The target is a LysR substrate-binding domain-containing protein from Bacillales.

Target sequence: MRIHTGTTKSSLNSLFDGIIDVCVIPFKPQHPDLISIKLFEENFLLIGCPSSFTETTQALALDQFDKSSFLHIPWETPFMEWFKNEIGFTFFPSIEVDDTTIYMKLLLEQKMMGFLPEIVARPYIETNKLRSIKFISSTPIPKRSVYLVYNKKICNSRSFQALSSLIL

Starting minibinder sequence: MIEKWKELIKKALEALGVDYEELDIEYIEELGNDRLLFYLSVKKKNGKEVKFEAIVNLSDFFGEVEIRFN

Predicted structure:
Amino acid sequence: MRIHTGTTKSSLNSLFDGIIDVCVIPFKPQHPDLISIKLFEENFLLIGCPSSFTETTQALALDQFDKSSFLHIPWETPFMEWFKNEIGFTFFPSIEVDDTTIYMKLLLEQKMMGFLPEIVARPYIETNKLRSIKFISSTPIPKRSVYLVYNKKICNSRSFQALSSLIL
Amino acid sequence: MIEKWKELIKKALEALGVDYEELDIEYIEELGNDRLLFYLSVKKKNGKEVKFEAIVNLSDFFGEVEIRFN
């Protein structure tokens, strides 16, 4: 079952329309008019409900977990390429969603596990609503990269004049 | 939670080459649809103060921020 509620491209459209001057997004856009600057990288964590997942000294491979307990959200590449390589063709999560609000509700309420960026997971871990789950993988899980993006063709706009005054 | 967004905006200003001394969140407005509008001011090291706005999308993978300089 797949649940779809919208798109993640609205910030780029706003950038091209001149509604915003700069955006911060978790992928590098492929457009010749856009300047992208990597701000930082963050880890992905596998997380689940503390009552359903106990701390262990021995981690499991991803395909050794109960796939009916696995909630999937298609995070941006390189995560998706890594994930498909690690779980193989025969492992299919019970539920796939593309909305983080729905994903978080299911993760908290349905005793499932799933991957989250660390910045998203940390408040829930700190309040004991979620717990990090150890796992084994054949290759390291790739980090999530966050980019600053702006349109290089704004040099004669009011947006560029405002941005230039901040720099100078 | 708010501190993580402030830190993200700081990183954005630094990547743009803004030489600032202080960044303040003056007000936060709820826009609906899991969006917050931040009213910000930055005090540059040269003494100038510039005001700007950022929209934070809480539901769209928690990594998206939109900034407008006015």

Every structure and binding outcome here is computed, not measured.

In a binder loop, F61 rests against the target's W75, E76 and T100 and hydrogen-bonds through its backbone to R144, while binder F62 touches target T100 and V120. Is a variant with F61L and F62W predicted to bind better or worse than the starting design?

Neither, it is about the same, and the starting design remains the current lead. L61 touches target P26 and W75 and keeps the backbone bond, while W62 retains only V120. The loop seems to tolerate other hydrophobic side chains.

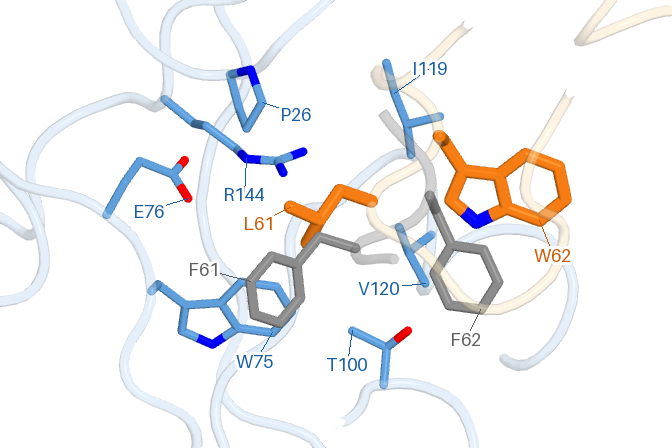
F61L and F62W near target W75, T100, V120 and R144, with old side chains gray, new ones orange and target residues blue. Here and below, any dashes link polar atoms that lie close in one sampled model; the text goes by what most predictions agree on, which may be fewer bonds.

K4, in the binder's first helix, lies against target I119. Would you expect K4R to loosen the binder's hold?

No, the predicted hold is essentially unchanged, and K4 stays. Arginine only grazes target I119 and P123, and binder F69 loses its contact with target A162. Both side chains are long and positive, which may explain the similar result.

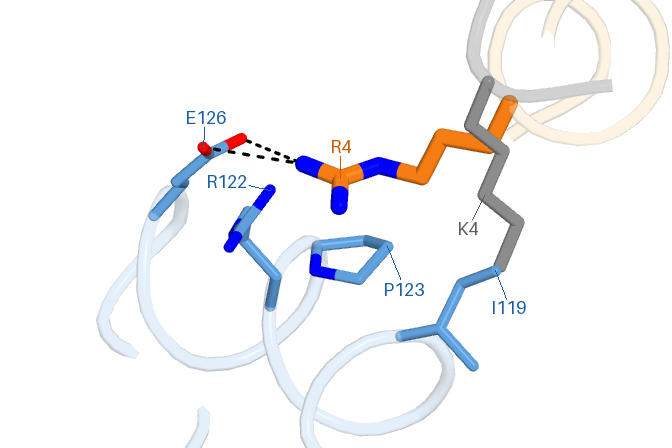
K4R beside target I119, R122, P123 and E126.

F69, on the binder's fourth strand, sits among target D21, A162, L163 and L166, with a backbone hydrogen bond to D21. Is F69Y expected to enhance or reduce affinity?

It is expected to reduce it greatly, and is dropped. The variant cannot be placed reliably on the target, so its contacts are unknown. Tyrosine adds only a hydroxyl, which may be costly to bury in this largely nonpolar patch.

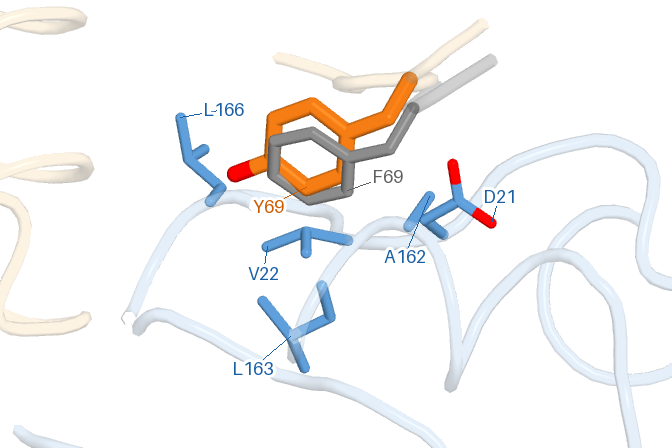
F69Y with target D21, V22, A162, L163 and L166.

The binder's A12, in the first helix, just brushes target V24, L39 and L148. How does the A12I variant compare with the current lead in predicted affinity?

It falls short, so alanine stays. I12 makes fuller contact with target V24 and L148, but binder L8 comes away from V24. The larger, branched side chain probably crowds a space that the helix already fits.

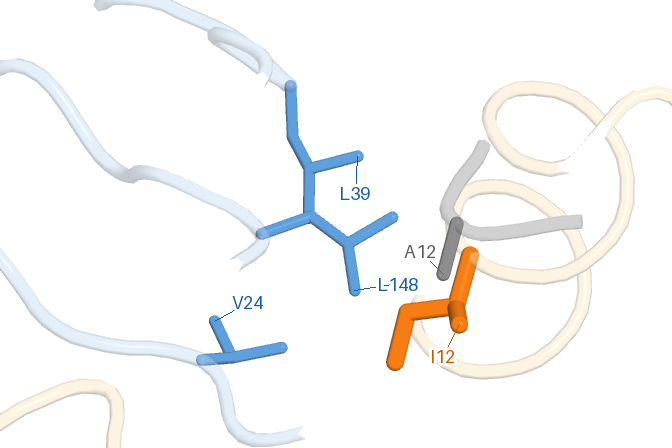
A12I facing target V24, L39 and L148.

Binder L8, in the first helix, touches target V24 and F40, while binder V65, on the fourth strand, meets V24 through both side chain and backbone. Do L8V and V65I together improve predicted recognition of the target?

Yes, and this variant becomes the current lead. V8 keeps only target F40, I65 keeps both links to V24, and binder R68 gains a hydrogen bond to the backbone of target I19. Shifting bulk from helix to strand may improve the fit, though neither replacement can be credited alone.

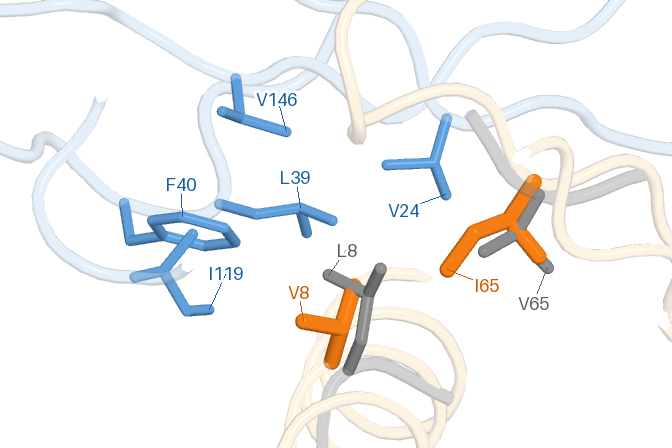
L8V and V65I near target V24, L39, F40 and V146.

In the current lead, the binder's loop residue F61 engages the target through a backbone hydrogen bond to R144. Is the F61Y variant predicted to bind better or worse?

Neither, it comes out about level and is not kept. Tyrosine preserves that bond, leans on target I73 and W75, and hydrogen-bonds to the backbone of target P74. The added contacts bring no clear predicted gain, suggesting that this side chain matters less than its contacts imply.

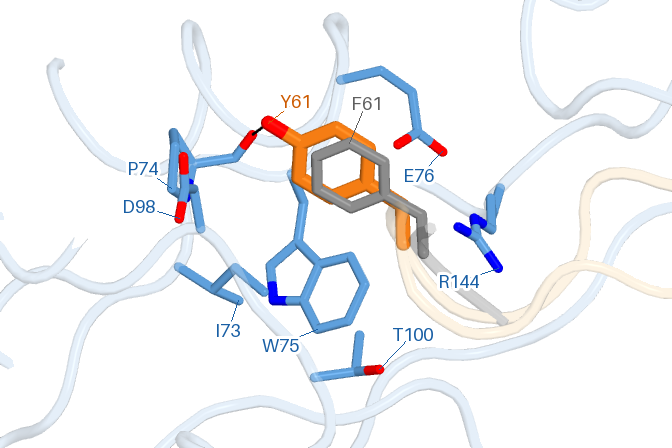
F61Y among target I73, P74, W75 and R144.

I67, on the binder's fourth strand, forms backbone-to-backbone hydrogen bonds with target D21 and V22. Would you expect I67E to loosen the binder's hold?

Yes, the predicted hold loosens drastically, and I67 is retained. No dependable bound arrangement emerges. A plausible cause is that glutamate brings a charge next to the target's nonpolar V22, where shedding water would be costly and could upset the strand pairing.

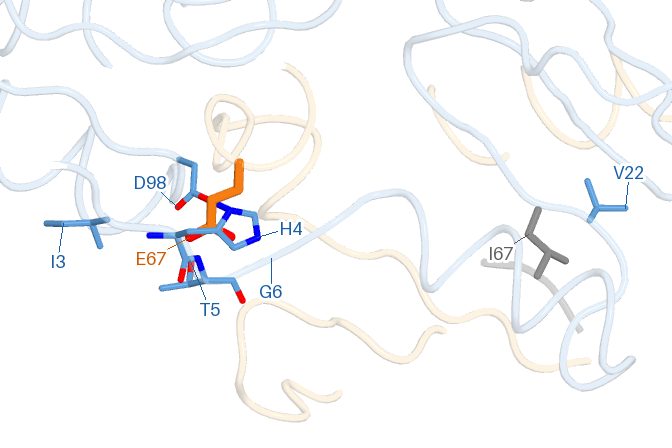
I67E laid onto the earlier design's pose, with target I3, T5, V22 and D98.

The binder's helix residue K4 still leans on target I119. Is K4S expected to be affinity-enhancing or affinity-reducing?

It is expected to be neither, and the current lead stands. Serine also touches target I119, so lysine's length and charge appear dispensable here.

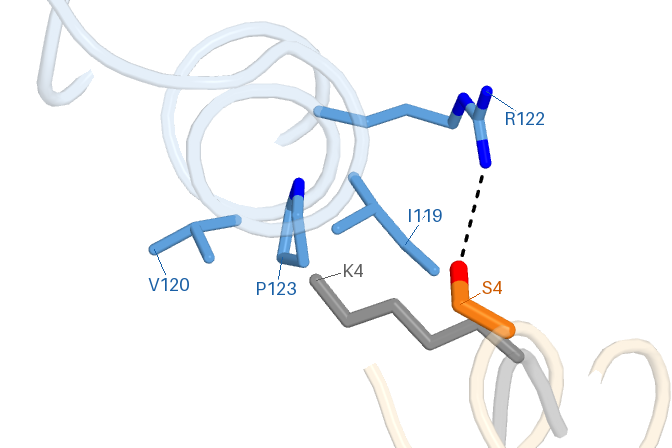
K4S next to target I119, V120, R122 and P123.

L16, in the binder's first helix, nestles against target V22, L148 and Y150. How does the L16F variant compare with the current lead in modelled affinity?

It falls far short and is discarded. The ring keeps those neighbors and reaches target L163, and binder F62 gains a backbone bond to target R144. However, binder R68 and F69 both lose touch with target R158. The extra bulk may push the end of the fourth strand out of position.

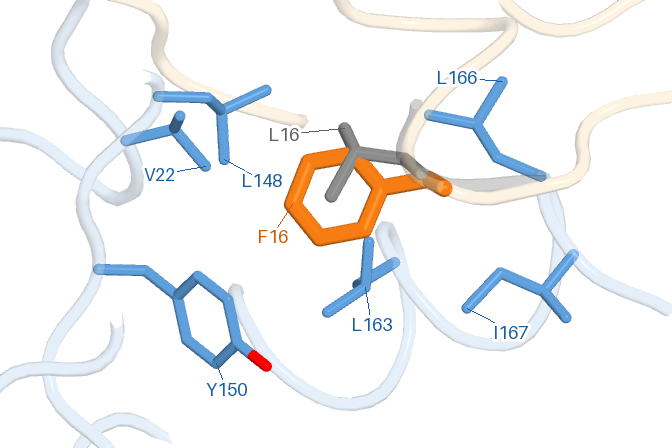
L16F amid target V22, L148, Y150 and L163.

E64, on the binder's fourth strand, hydrogen-bonds to target T8 and S11 and lies against T8 and I25. Does E64L confer improved recognition of the target?

Yes, predicted recognition improves, and E64L is carried forward. Leucine contacts target V24 and V146, and its backbone pairs with that of V24. Binder F61 picks up target Y103 and L116, while binder D34 loses a hydrogen bond to target T101. A nonpolar side chain probably suits these valines and helps extend the strand pairing.

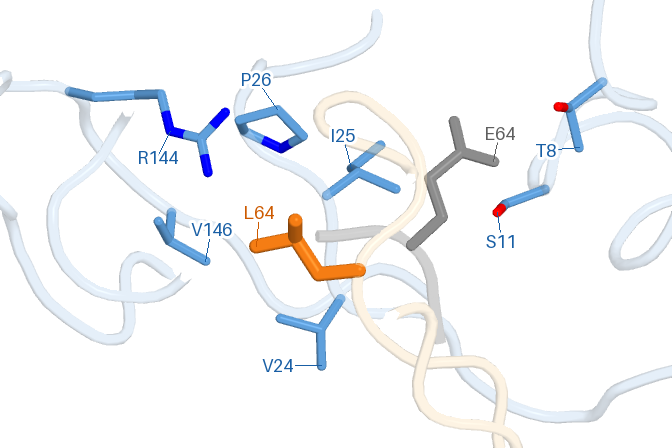
E64L with target T8, S11, V24, I25 and V146.

Further along that strand, binder R68 hydrogen-bonds to the backbones of target G18 and I19 and sits against the similarly charged target R158. Is the R68K variant predicted to bind better or worse than the current lead?

Worse; predicted binding drops, and R68 stays. Lysine keeps the bond to target G18, touches I20, forms a salt bridge with D21 and bonds to S159. Yet the I19 bond goes, and binder F61 leaves target T100, Y103 and M104. These losses may outweigh an appealing charge pair.

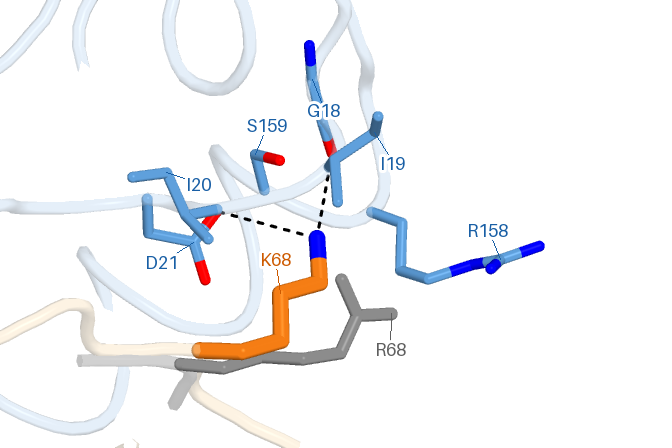
R68K near target G18, I19, D21, R158 and S159.

Binder F61 now touches target I73, W75, T100, Y103, M104, L116 and V120, with its backbone bonded to R144. Binder L64 pairs with target V24 and contacts V146. Would you expect F61I with L64E to loosen the hold?

Yes, the modelled hold loosens, and neither is kept. I61 retains only the backbone bond, and E64 turns back to target S11 and I25. Binder F62 takes over target M104 and L116, but binder R68 loses its bond to target G18. Undoing the favorable E64L could account for the decline, so F61I cannot be judged separately.

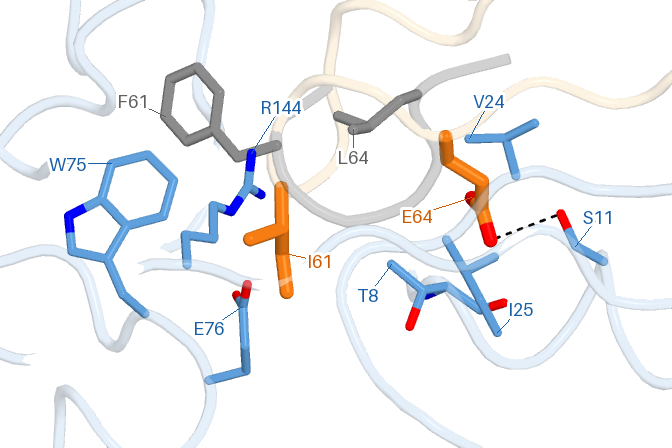
F61I and L64E with target S11, V24, I25, W75 and R144.

The binder's helical A12 only skims target L39 and L148, and its terminal N70 makes faint contact with target A162. Is A12W with N70Y expected to enhance or reduce affinity?

The pair is expected to reduce it sharply and is set aside. The modelled complex is too uncertain to interpret. Crowding by tryptophan would agree with the A12I result, although N70Y may contribute too.

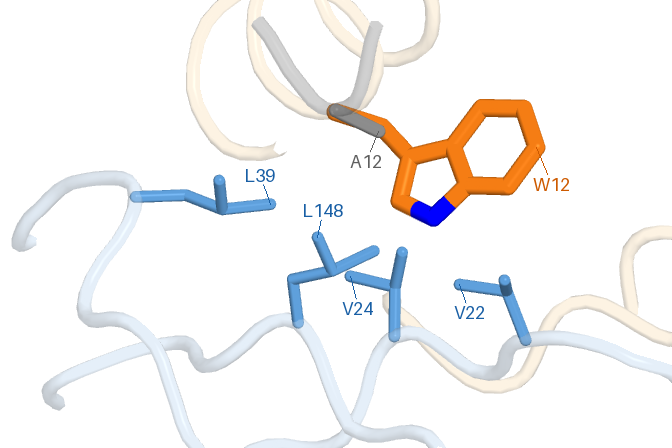
A12W laid onto the earlier design's pose, with target V22, V24, L39 and L148.

A15, in the binder's first helix, touches target I37, and V18, in the following loop, touches target L166. How does a variant with A15W and V18L compare with the current lead in predicted affinity?

It trails by a wide margin, so both original residues stay. Its position on the target cannot be assigned with confidence. Both replacements enlarge side chains that already reach the target, so overfilling is plausible at either site.

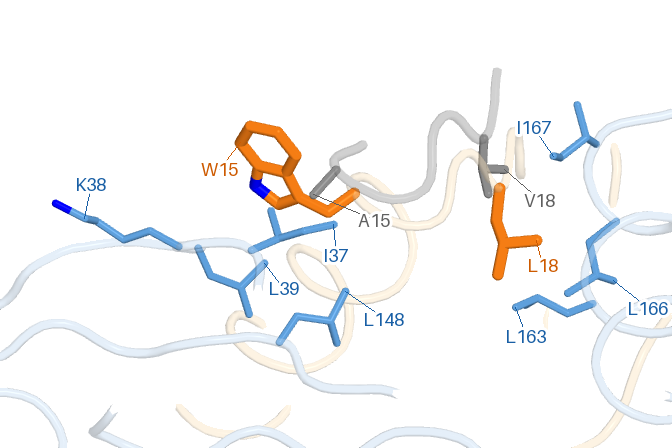
A15W and V18L near target I37, L39, L163 and L166.

Binder K11, in the first helix, lightly touches target L39 and F40, while binder I67 pairs with the backbone of target D21 and V22 and rests on V22. Do K11R and I67V improve recognition?

No, predicted recognition worsens greatly, and the variant is dropped. R11 settles on target F40 and V67 keeps the same partners, but hydrogen bonds from binder R68 to target I19 and from binder F69 to target R158 disappear. The smaller valine may support the strand less well, though K11R could share the blame.

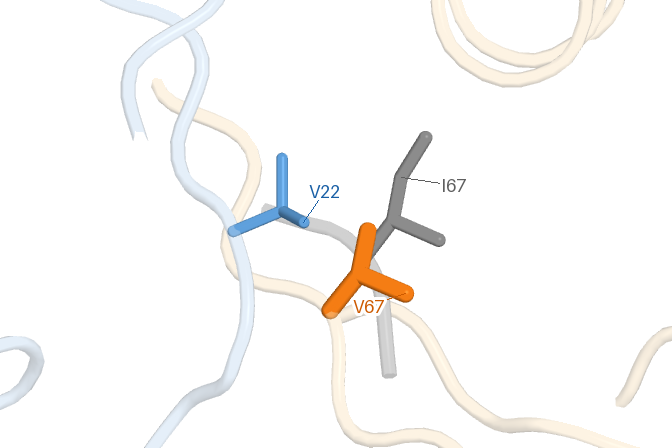
I67V beside target V22.

The binder's helical V8 contacts target F40, and its strand residue E66 lies against target S11 and I20, hydrogen-bonding to S11. Is a variant with V8I and E66N predicted to bind better or worse?

Neither, it is much the same, and the current lead remains. I8 keeps target F40, and N66 keeps target I20 and the S11 bond. Binder D60 gains a bond to the backbone of target T7, while binder L16 loses target V22. A neutral hydrogen-bonding group may suffice at position 66, unless the replacements offset each other.

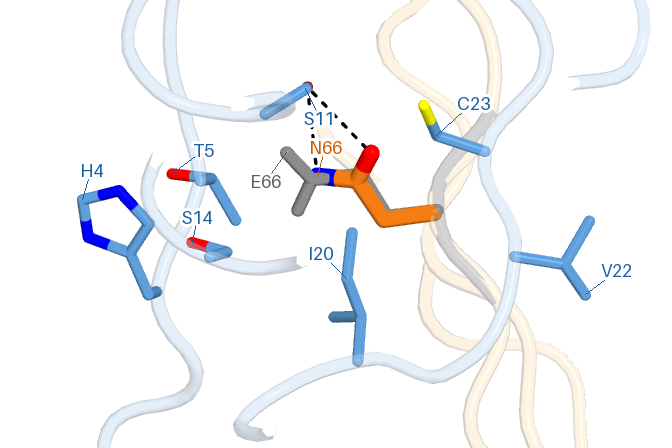
E66N among target S11, S14, I20 and V22.

Along the binder's first helix, K4 meets target I119 and V8 meets target F40. Would you expect K4M with V8Q to loosen the binder's hold?

Yes, the computed hold weakens, and both are left behind. Each new side chain keeps its partner, but binder W5 loses target I119 and binder F61 loses target Y103 and L116, despite new contacts elsewhere with target T7 and T101. Since position 4 tolerates arginine and serine, polar glutamine beside F40 is the likelier cause, though it is not tested alone.

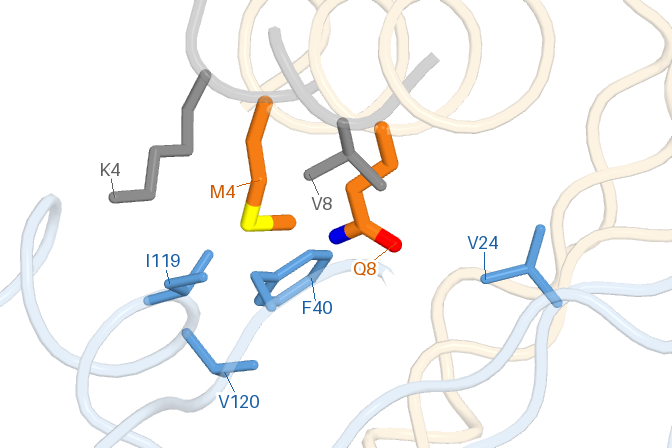
K4M and V8Q with target V24, F40, I119 and V120.

Binder F69 is now surrounded by target D21, V22, A162, L163 and L166, with backbone hydrogen bonds to D21 and R158. Is F69M expected to be affinity-enhancing or affinity-reducing?

It is expected to be strongly reducing, so F69 stays. Methionine keeps most of these partners but loses target V22 and the R158 bond. The side chains of binder L16 and L64 also slip off target V22 and V24, respectively. Together with F69Y, this suggests a site suited to a flat, wholly nonpolar ring.

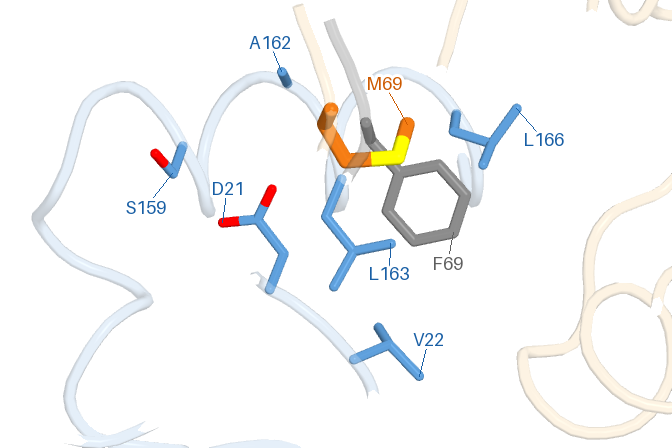
F69M amid target D21, V22, A162, L163 and L166.

In the binder's loop, D60 scarcely reaches target T100, while F61 contacts target I73, W75, T100, Y103, M104, L116 and V120 and bonds through its backbone to R144. How does a variant with D60G and F61G compare with the current lead in predicted affinity?

It outperforms the current lead and takes its place. G60 now makes the backbone bond to target R144, and G61 hardly touches the target. Binder S59 trades a backbone bond to target T100 for a side-chain one, binder N33 bonds to target T101, and binder L16 reaches target L163. The contacts do not readily explain a gain after so much packing is lost. Glycine may let the loop relax, but the replacements' separate effects are unknown.

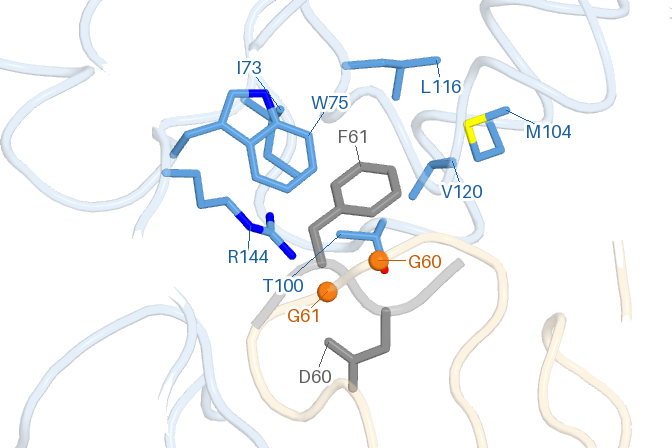
D60G and F61G near target W75, T100, M104 and R144.

This last variant is the best overall. It carries L8V, D60G, F61G, E64L and V65I, and is predicted to bind far better than the starting design.

Final sequence: MIEKWKEVIKKALEALGVDYEELDIEYIEELGNDRLLFYLSVKKKNGKEVKFEAIVNLSGGFGLIEIRFN

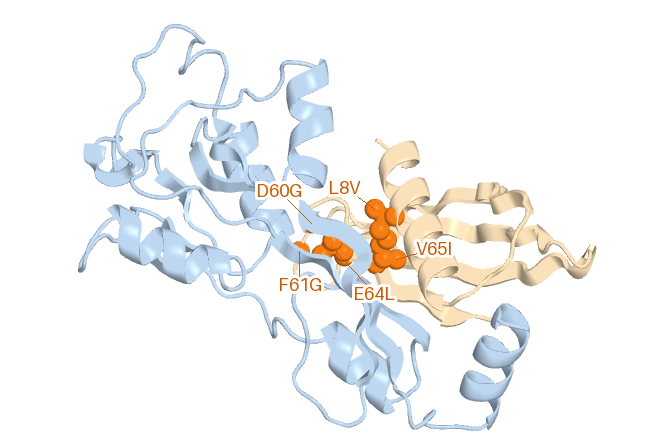
The whole final complex, with the target pale blue, the binder pale orange and side chains that differ from the start as orange spheres.

The predictions favor a binder whose fourth strand pairs with the target's backbone at D21, V22 and V24. On that strand they favor leucine over glutamate at 64, isoleucine at 67, arginine over lysine at 68, and especially phenylalanine at 69, against target A162, L163 and L166. Isoleucine at 65 does well together with valine at 8, and position 66 appears to accept a charged or neutral hydrogen-bond partner for target S11.

On the binder's first helix and the loop after it, they favor modest nonpolar side chains: valine or isoleucine at 8 against target F40, alanine at 12 and 15, leucine at 16 against target V22, L148 and Y150, and valine at 18. Position 4 is fairly permissive, and the loop at 60 and 61 does best with paired glycines, needing no aromatic ring at 61.

The predictions argue against added bulk at binder positions 12 and 16, a negative charge at 67, and tyrosine or methionine at 69. With less certainty, since these replacements come in pairs, they also disfavor enlarging 15 and 18, placing glutamine at 8, and shortening 67.